The starting design is an antibody Fv modelled against a bacterial transcriptional regulator of the XRE family, with loops from both VH and VL resting on a largely helical surface. Nothing here is measured experimentally: structures and binding effects are all computational predictions.

Target sequence: MHDYDIRSKIGLRIKELRAERGVSQEEFANLIGMSRSYFGEVETGKRNVAAVNLEKIAKGLGVSLAEFFDSEFFGE

Starting design: VH: QVQLQESGPGLVEPSGTLSLTCAVSGGSISPIQLYTWVRQTPGTGLEWIGEIFRAPITFYNPSLKSRVTISVDKSKNQFSLKLSSVIAADTAAYYCARIELTLYALAYWGQGTLVTVSS VL: DIQMTQSPSSLSASVGDRVSITCRASQNIDDFLNWYQQKPGKAPKLLINADQELASGVPSRVSGSGSGTDFTLTISSLQSEDFATYYCQQMLYDHGTFGQGTKVEIK

Co-folded model of the target and the binder:
Amino acid sequence: MHDYDIRSKIGLRIKELRAERGVSQEEFANLIGMSRSYFGEVETGKRNVAAVNLEKIAKGLGVSLAEFFDSEFFGE
Amino acid sequence: QVQLQESGPGLVEPSGTLSLTCAVSGGSISPIQLYTWVRQTPGTGLEWIGEIFRAPITFYNPSLKSRVTISVDKSKNQFSLKLSSVIAADTAAYYCARIELTLYALAYWGQGTLVTVSS
Amino acid sequence: DIQMTQSPSSLSASVGDRVSITCRASQNIDDFLNWYQQKPGKAPKLLINADQELASGVPSRVSGSGSGTDFTLTISSLQSEDFATYYCQQMLYDHGTFGQGTKVEIK
Repeated sequence: MHDYDIRSKIGLRIKELRAERGVSQEEFANLIGMSRSYFGEVETGKRNVAAVNLEKIAKGLGVSLAEFFDSEFFGE
Repeated sequence: QVQLQESGPGLVEPSGTLSLTCAVSGGSISPIQLYTWVRQTPGTGLEWIGEIFRAPITFYNPSLKSRVTISVDKSKNQFSLKLSSVIAADTAAYYCARIELTLYALAYWGQGTLVTVSS
Repeated sequence: DIQMTQSPSSLSASVGDRVSITCRASQNIDDFLNWYQQKPGKAPKLLINADQELASGVPSRVSGSGSGTDFTLTISSLQSEDFATYYCQQMLYDHGTFGQGTKVEIK
């Protein structure tokens, strides 16, 4: 298994949880009051997301930060 | 290096199901990588069909979503495309591909396979 | 949906020419724009990724520029192997969208 950096892992986790909710990137960014482009940059893994914004994303996904990081993406 | 190869019937009857398989060699299918299908016609160019990671998590082109299924068979190191209820407009070259996340791009492509929907 | 519009749809050029192809996104995609080259009967090949980095083996005469909605692929001195069709693709938003392609033909 090749290691991905933390930005890519966070992006994949967001994508996974957003898929479970069945919402588009645009719908989700609007829901949490975040610019569509900033959210897209975070989800692709290119942006090093600010901690405050990550908390906002996690809340919008319906999970705590602890639940967000409770994934095999981060435990390996 | 990772290599991708499409296989499947090149001819499909109208209303039937297009079924293709992409064999992955040079590496194991990873749950954290995105495996993708793209098709191409002279009239429509390149069209993203969908992708899968951490089966069964899939994303599909909204225009095809009702007819498309992408799946992974880890034991065979393959992922697959099924497109149901095909019509003449589904005649295309079909490519499997994989995203390289560090490049944010489709860096790995199969050779492509032509599928014809004959009437 | 994001629409990606390339222009021109085709161009004719000679070896040694400088050519430019443009790609316009219907919405701001920051710098998440990839370029691919495709020769007849072959799969597309990545040329330039979103950070305007050349893919492995791509000659330095190929470059990308732009951000936001307007992007340009430039080949500074066209060579015989550069006659092909070129596609842009946005990768910022769901189900990455390709442009319609630009065919670069020998004059």

Numbering is sequential along each chain and follows no antibody scheme. Binder residues are marked VH or VL, and unmarked residues belong to the target.

On one side, VH Ile32 lies against Tyr4, Leu12 and Phe73, while the second VH loop covers Lys15, Glu16 and Ala19 and reaches Glu72. On the other, the VL loops meet the stretch from Arg36 to Lys46, and VL Asp94 pairs with Arg18 and hydrogen-bonds to Gln25. Each mutant is compared with the parent sequence, meaning the best design so far.

The first mutant changes VH proline 31 to isoleucine, and the predicted effect is neutral. Proline has no steady contact with the target, whereas isoleucine leans on Glu72. A hydrophobic side chain probably gains little from touching a charged one, and the substitution is not kept.

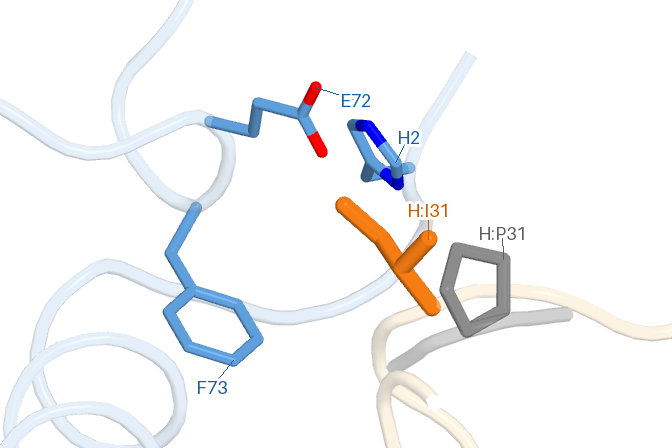
VH proline 31 (gray) to isoleucine (orange), with target residues His2, Glu72 and Phe73 in blue. These views use one predicted model apiece and draw its polar contacts as dashes; some don't hold up in repeat predictions, and the text doesn't count them.

Changing VL tyrosine 93 to tryptophan leaves the ranking about the same. The larger ring keeps the contact with Arg36 and extends to Gln25 and Glu26, but neighboring VL Leu92 loses Ser37. The gain and loss may offset each other, and tyrosine stays.

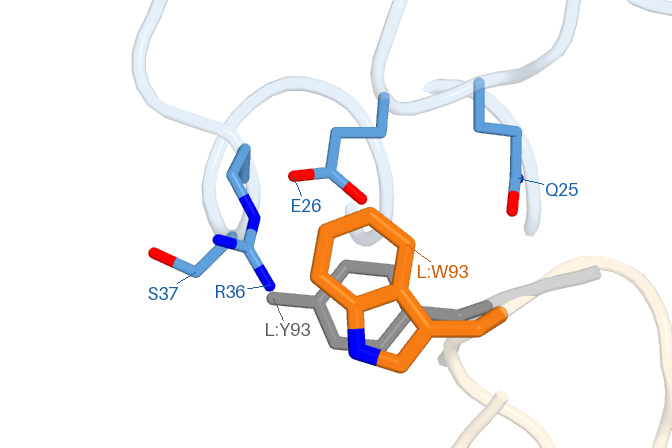
VL tyrosine 93 to tryptophan, with target Gln25, Glu26, Arg36 and Ser37.

The mutant with VH arginine 54 to asparagine is a better predicted binder. Arginine forms salt bridges with Glu16 and Glu72; asparagine gives up both, hydrogen-bonds to Glu16 and still touches Phe73. Elsewhere, VH Phe53 gains Leu12, VH Phe59 gains Arg18, and VL Asp94 trades its hydrogen bond to the Gln25 backbone for a salt bridge with Lys15. The shorter side chain may let the surrounding interface settle more closely. This mutant becomes the parent sequence.

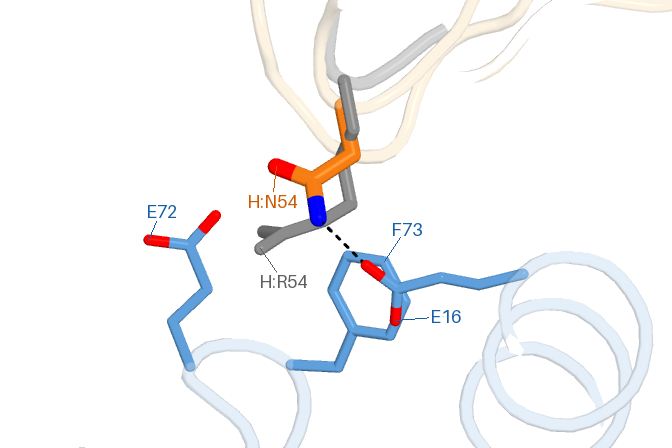
VH arginine 54 to asparagine, with target Glu16, Glu72 and Phe73.

Taking VH isoleucine 32 to tyrosine makes no appreciable predicted difference. Both side chains lie against Tyr4, Leu12 and Phe73, so this hydrophobic patch seems to accept an aromatic ring without rewarding the extra size. Isoleucine is retained.

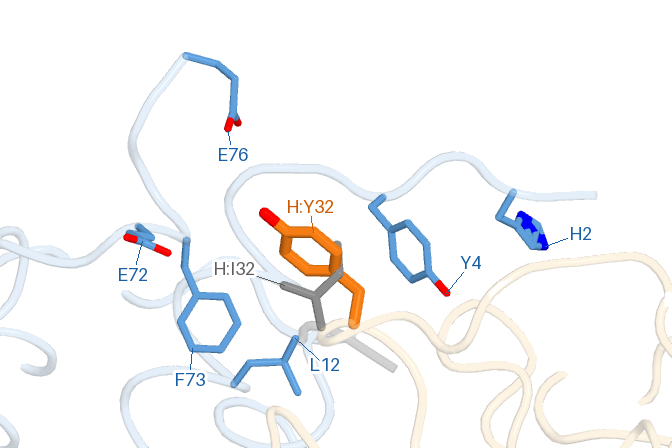
VH isoleucine 32 to tyrosine, with target residues including Tyr4, Leu12 and Phe73.

With VH phenylalanine 59 to arginine, the predicted effect is strongly negative. The phenyl ring rests on Lys15, Arg18 and Ala19, but the mutant cannot be placed on the target with confidence, so its contacts are unknown. Plausibly, the ring suits the hydrocarbon stems of the two basic residues, while another positive charge is repelled. The substitution is discarded.

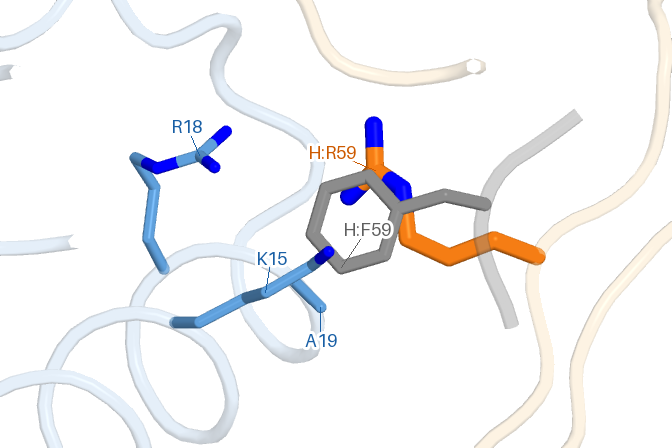
VH phenylalanine 59 to arginine, with target Lys15, Arg18 and Ala19.

The mutant carrying VL aspartate 30 to asparagine ranks better. Aspartate holds a negative charge close to Glu41, and the similarly sized, neutral amide hydrogen-bonds to that residue instead. Turning a repulsion into an attraction likely explains the gain, even though VH Leu101 loses touch with Tyr4. VL Asn30 joins VH Asn54 in the parent sequence.

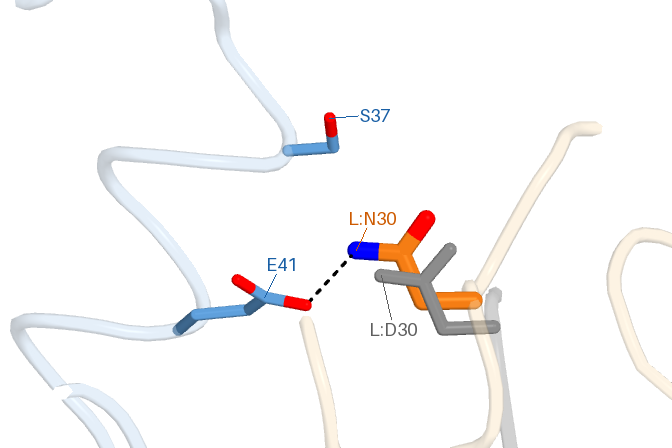
VL aspartate 30 to asparagine, with target Ser37 and Glu41.

In this new background, VH proline 31 to isoleucine ranks level with the parent sequence. Proline by now touches Glu72 itself; isoleucine adds Phe73, and VH Leu101 regains Tyr4. The added contacts bring no evident advantage, so proline remains.

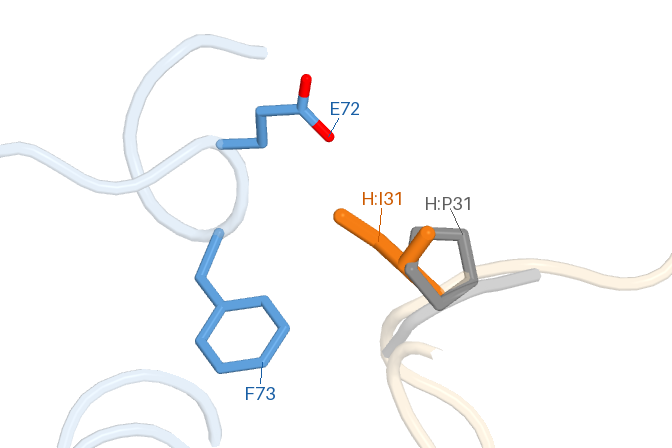
VH proline 31 to isoleucine, with target Glu72 and Phe73.

Changing VL tyrosine 93 to isoleucine gives a poorer predicted binder. The ring lies along Arg36 and Ser37, whereas isoleucine only grazes Gln25. Next door, VL Asp94 loses its salt bridges with Lys15 and Arg18, although it also escapes the like charge of Glu43 and regains a hydrogen bond to the Gln25 backbone. VL Asp51 picks up a salt bridge with Lys46. The flat ring may help position its loop in a way that a short, branched side chain cannot, and the parent sequence keeps it.

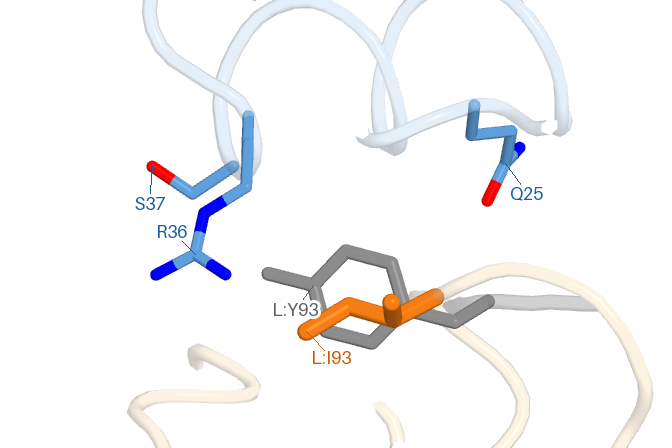
VL tyrosine 93 to isoleucine, with target Gln25, Arg36 and Ser37.

The next mutant combines VH isoleucine 57 to threonine, VL phenylalanine 32 to asparagine and VL tyrosine 93 to phenylalanine, and the predicted effect is positive. VH Thr57 still touches Glu16, and VL Phe93 still covers Arg36 and Ser37. At VL position 32, a ring lying over Glu41, Thr44 and Lys46 gives way to an amide that hydrogen-bonds to Glu41 and Lys46. VL Asp31 and VL Asp51 gain salt bridges with Lys46, and VH Leu101 returns to Tyr4. A smaller residue may suit this charged patch, but no single substitution can be credited. All three are carried forward.

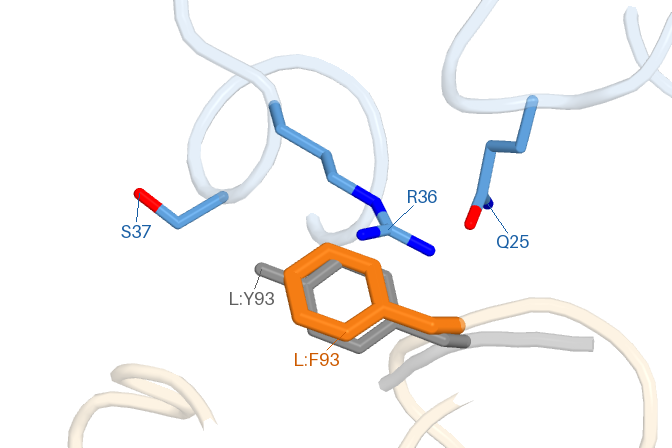
VL tyrosine 93 to phenylalanine, with target Gln25, Arg36 and Ser37.

On the updated parent sequence, VH proline 31 to isoleucine again has a neutral predicted effect. Isoleucine adds Phe73 to the existing Glu72 contact, and VH Leu101 reaches Ser8. Extra packing here seems to count for little in any of these backgrounds, and the substitution is left out.

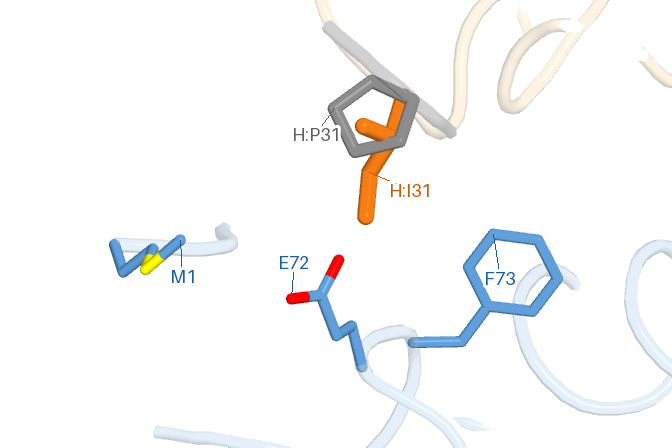
VH proline 31 to isoleucine, with target Met1, Glu72 and Phe73.

A mutant joining VH isoleucine 32 to glutamine, VH tyrosine 104 to threonine and VL aspartate 51 to glutamate ranks worse. VH Ile32 touches Tyr4, Lys9, Leu12 and Phe73, of which glutamine keeps only Tyr4. VH Thr104 preserves the contact with Thr44, while VL Glu51 merely brushes Lys46 where aspartate makes a salt bridge. Also lost are hydrogen bonds from VH Gln33 to Tyr4 and from the VL Leu92 backbone to Gln25, and the bridge between VL Asp94 and Lys15. Uncovering the hydrophobic patch is one plausible cost, but the three effects cannot be separated. None of these substitutions is kept.

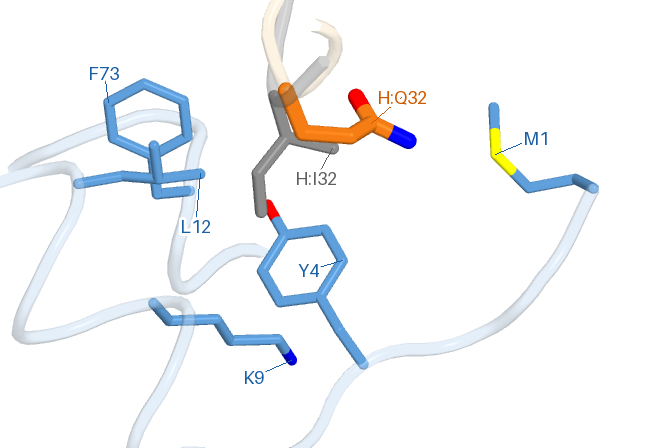
VH isoleucine 32 to glutamine, with target residues including Tyr4, Lys9, Leu12 and Phe73.

Changing VH tyrosine 104 to aspartate yields a far poorer predicted binder. The contact with Thr44 disappears, and aspartate hydrogen-bonds to His2, as do the backbones of VH Leu101 and VH Thr102. Meanwhile VH Pro31 loses Glu72, VH Leu34 loses Leu12, and VL Asp51 loses its bridge to Lys46. A charge in place of the ring appears to rearrange how this loop meets the target, at a cost the new hydrogen bonds do not repay. Tyrosine stays.

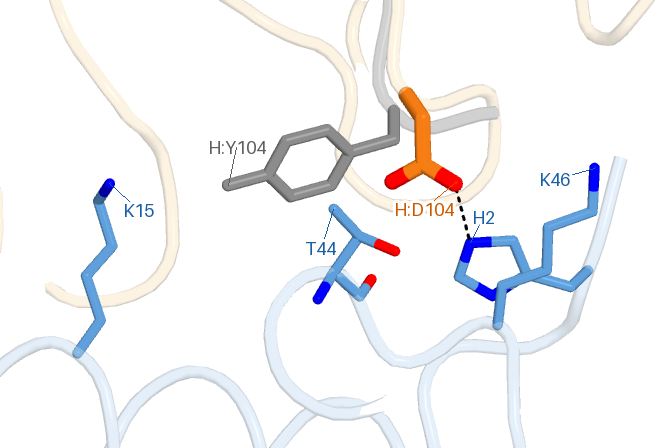
VH tyrosine 104 to aspartate, with target His2, Lys15, Thr44 and Lys46.

For VL aspartate 31 to serine, the prediction is essentially unchanged. Aspartate is both attracted to Lys46 and close to the like charge of Glu41, while serine makes no lasting contact, so the two changes may cancel. VL Asp51 also loses its bridge to Lys46, which instead hydrogen-bonds to the VH Leu103 backbone. The parent sequence stands.

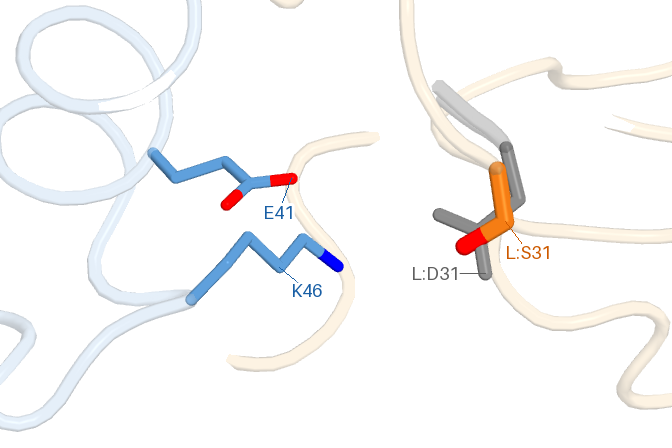
VL aspartate 31 to serine, with target Glu41 and Lys46.

The mutant with VL asparagine 32 to glycine ranks about the same. The hydrogen bonds to Glu41 and Lys46 vanish, along with the VL Asp31 salt bridge and the VL Leu92 backbone bond to Gln25, while the VH Leu103 backbone gains a bond to Lys46. The contacts do not readily explain this tolerance, but the amide's hydrogen bonds appear dispensable. Glycine is not adopted.

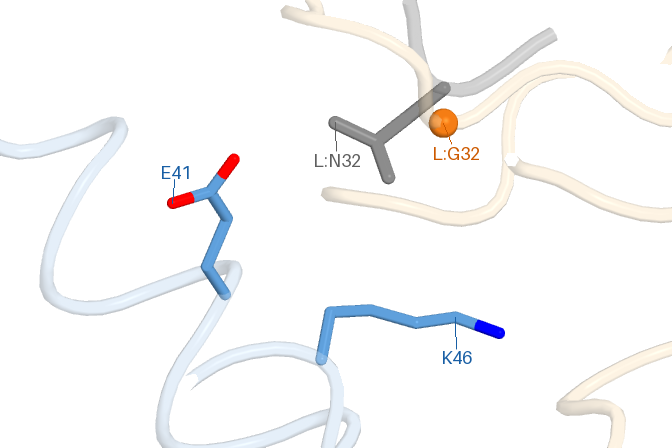
VL asparagine 32 to glycine, with target Glu41 and Lys46.

Taking VL asparagine 28 to threonine has a neutral predicted effect. Asparagine only skims Ser37 and threonine has no stable partner, as fits a position at the rim of the interface. VH Ile32 gains a contact with Met1 to no visible benefit, and asparagine remains.

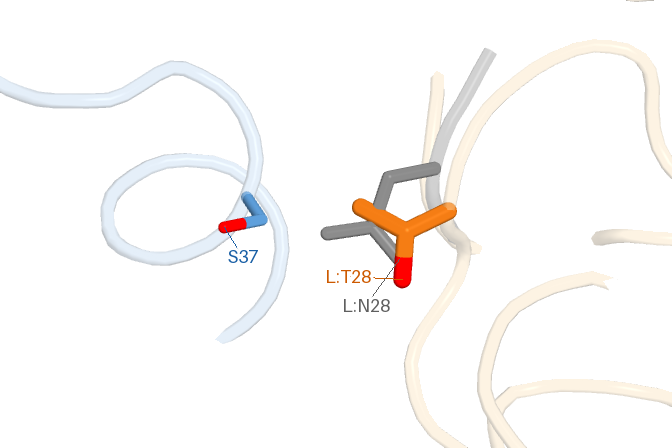
VL asparagine 28 to threonine, with target Ser37.

Reverting VL phenylalanine 93 to tyrosine gives a comparable predicted binder. Both rings lie on Arg36 and Ser37, so the hydroxyl seems unimportant. This suggests that the earlier gain from three substitutions owes more to VH Thr57, VL Asn32 or both. Phenylalanine is retained.

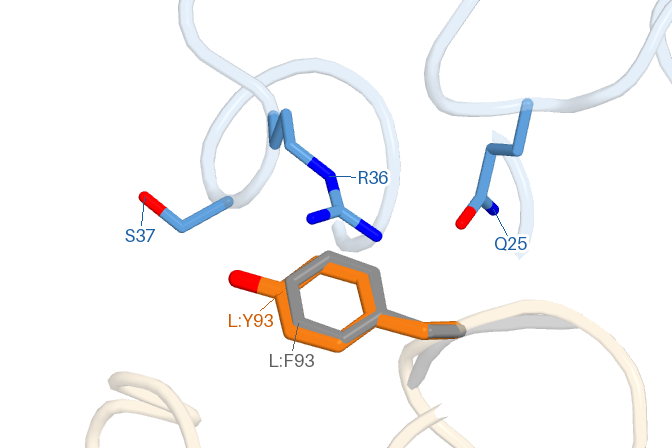
VL phenylalanine 93 to tyrosine, with target Gln25, Arg36 and Ser37.

The best design overall carries VH arginine 54 to asparagine, VH isoleucine 57 to threonine, VL aspartate 30 to asparagine, VL phenylalanine 32 to asparagine and VL tyrosine 93 to phenylalanine. It is a far better predicted binder than the starting design, and its interface is modelled with confidence.

Final design: VH: QVQLQESGPGLVEPSGTLSLTCAVSGGSISPIQLYTWVRQTPGTGLEWIGEIFNAPTTFYNPSLKSRVTISVDKSKNQFSLKLSSVIAADTAAYYCARIELTLYALAYWGQGTLVTVSS VL: DIQMTQSPSSLSASVGDRVSITCRASQNINDNLNWYQQKPGKAPKLLINADQELASGVPSRVSGSGSGTDFTLTISSLQSEDFATYYCQQMLFDHGTFGQGTKVEIK

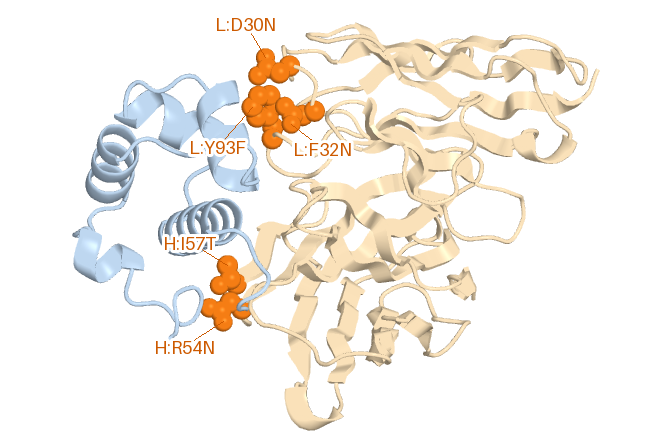
The whole final complex, with the target pale blue, the binder pale orange and side chains that differ from the start as orange spheres.

Against this target, the predictions favor nonpolar packing at three positions: isoleucine or tyrosine at VH 32 over Tyr4, Leu12 and Phe73; phenylalanine at VH 59 across Lys15, Arg18 and Ala19; and an aromatic ring at VL 93 against Arg36. Tyrosine is also worth keeping at VH 104, beside Thr44. Near the acidic residues they favor compact, neutral hydrogen-bond partners, namely asparagine at VH 54 for Glu16 and at VL 30 for Glu41. VL Asp94 is never substituted, but its bridge to Lys15 appears in one better mutant and disappears in two poorer ones, so it looks worth preserving.

VH 31, VL 28 and VL 31 tolerate the alternatives tried, and VL 32 does about as well with glycine as with asparagine. The predictions disfavor arginine at VH 59, aspartate at VH 104 or VL 30, and isoleucine in place of the ring at VL 93. They also caution against valuing a salt bridge for its own sake, since VH 54 does better with a small amide than with an arginine paired to the target's glutamates.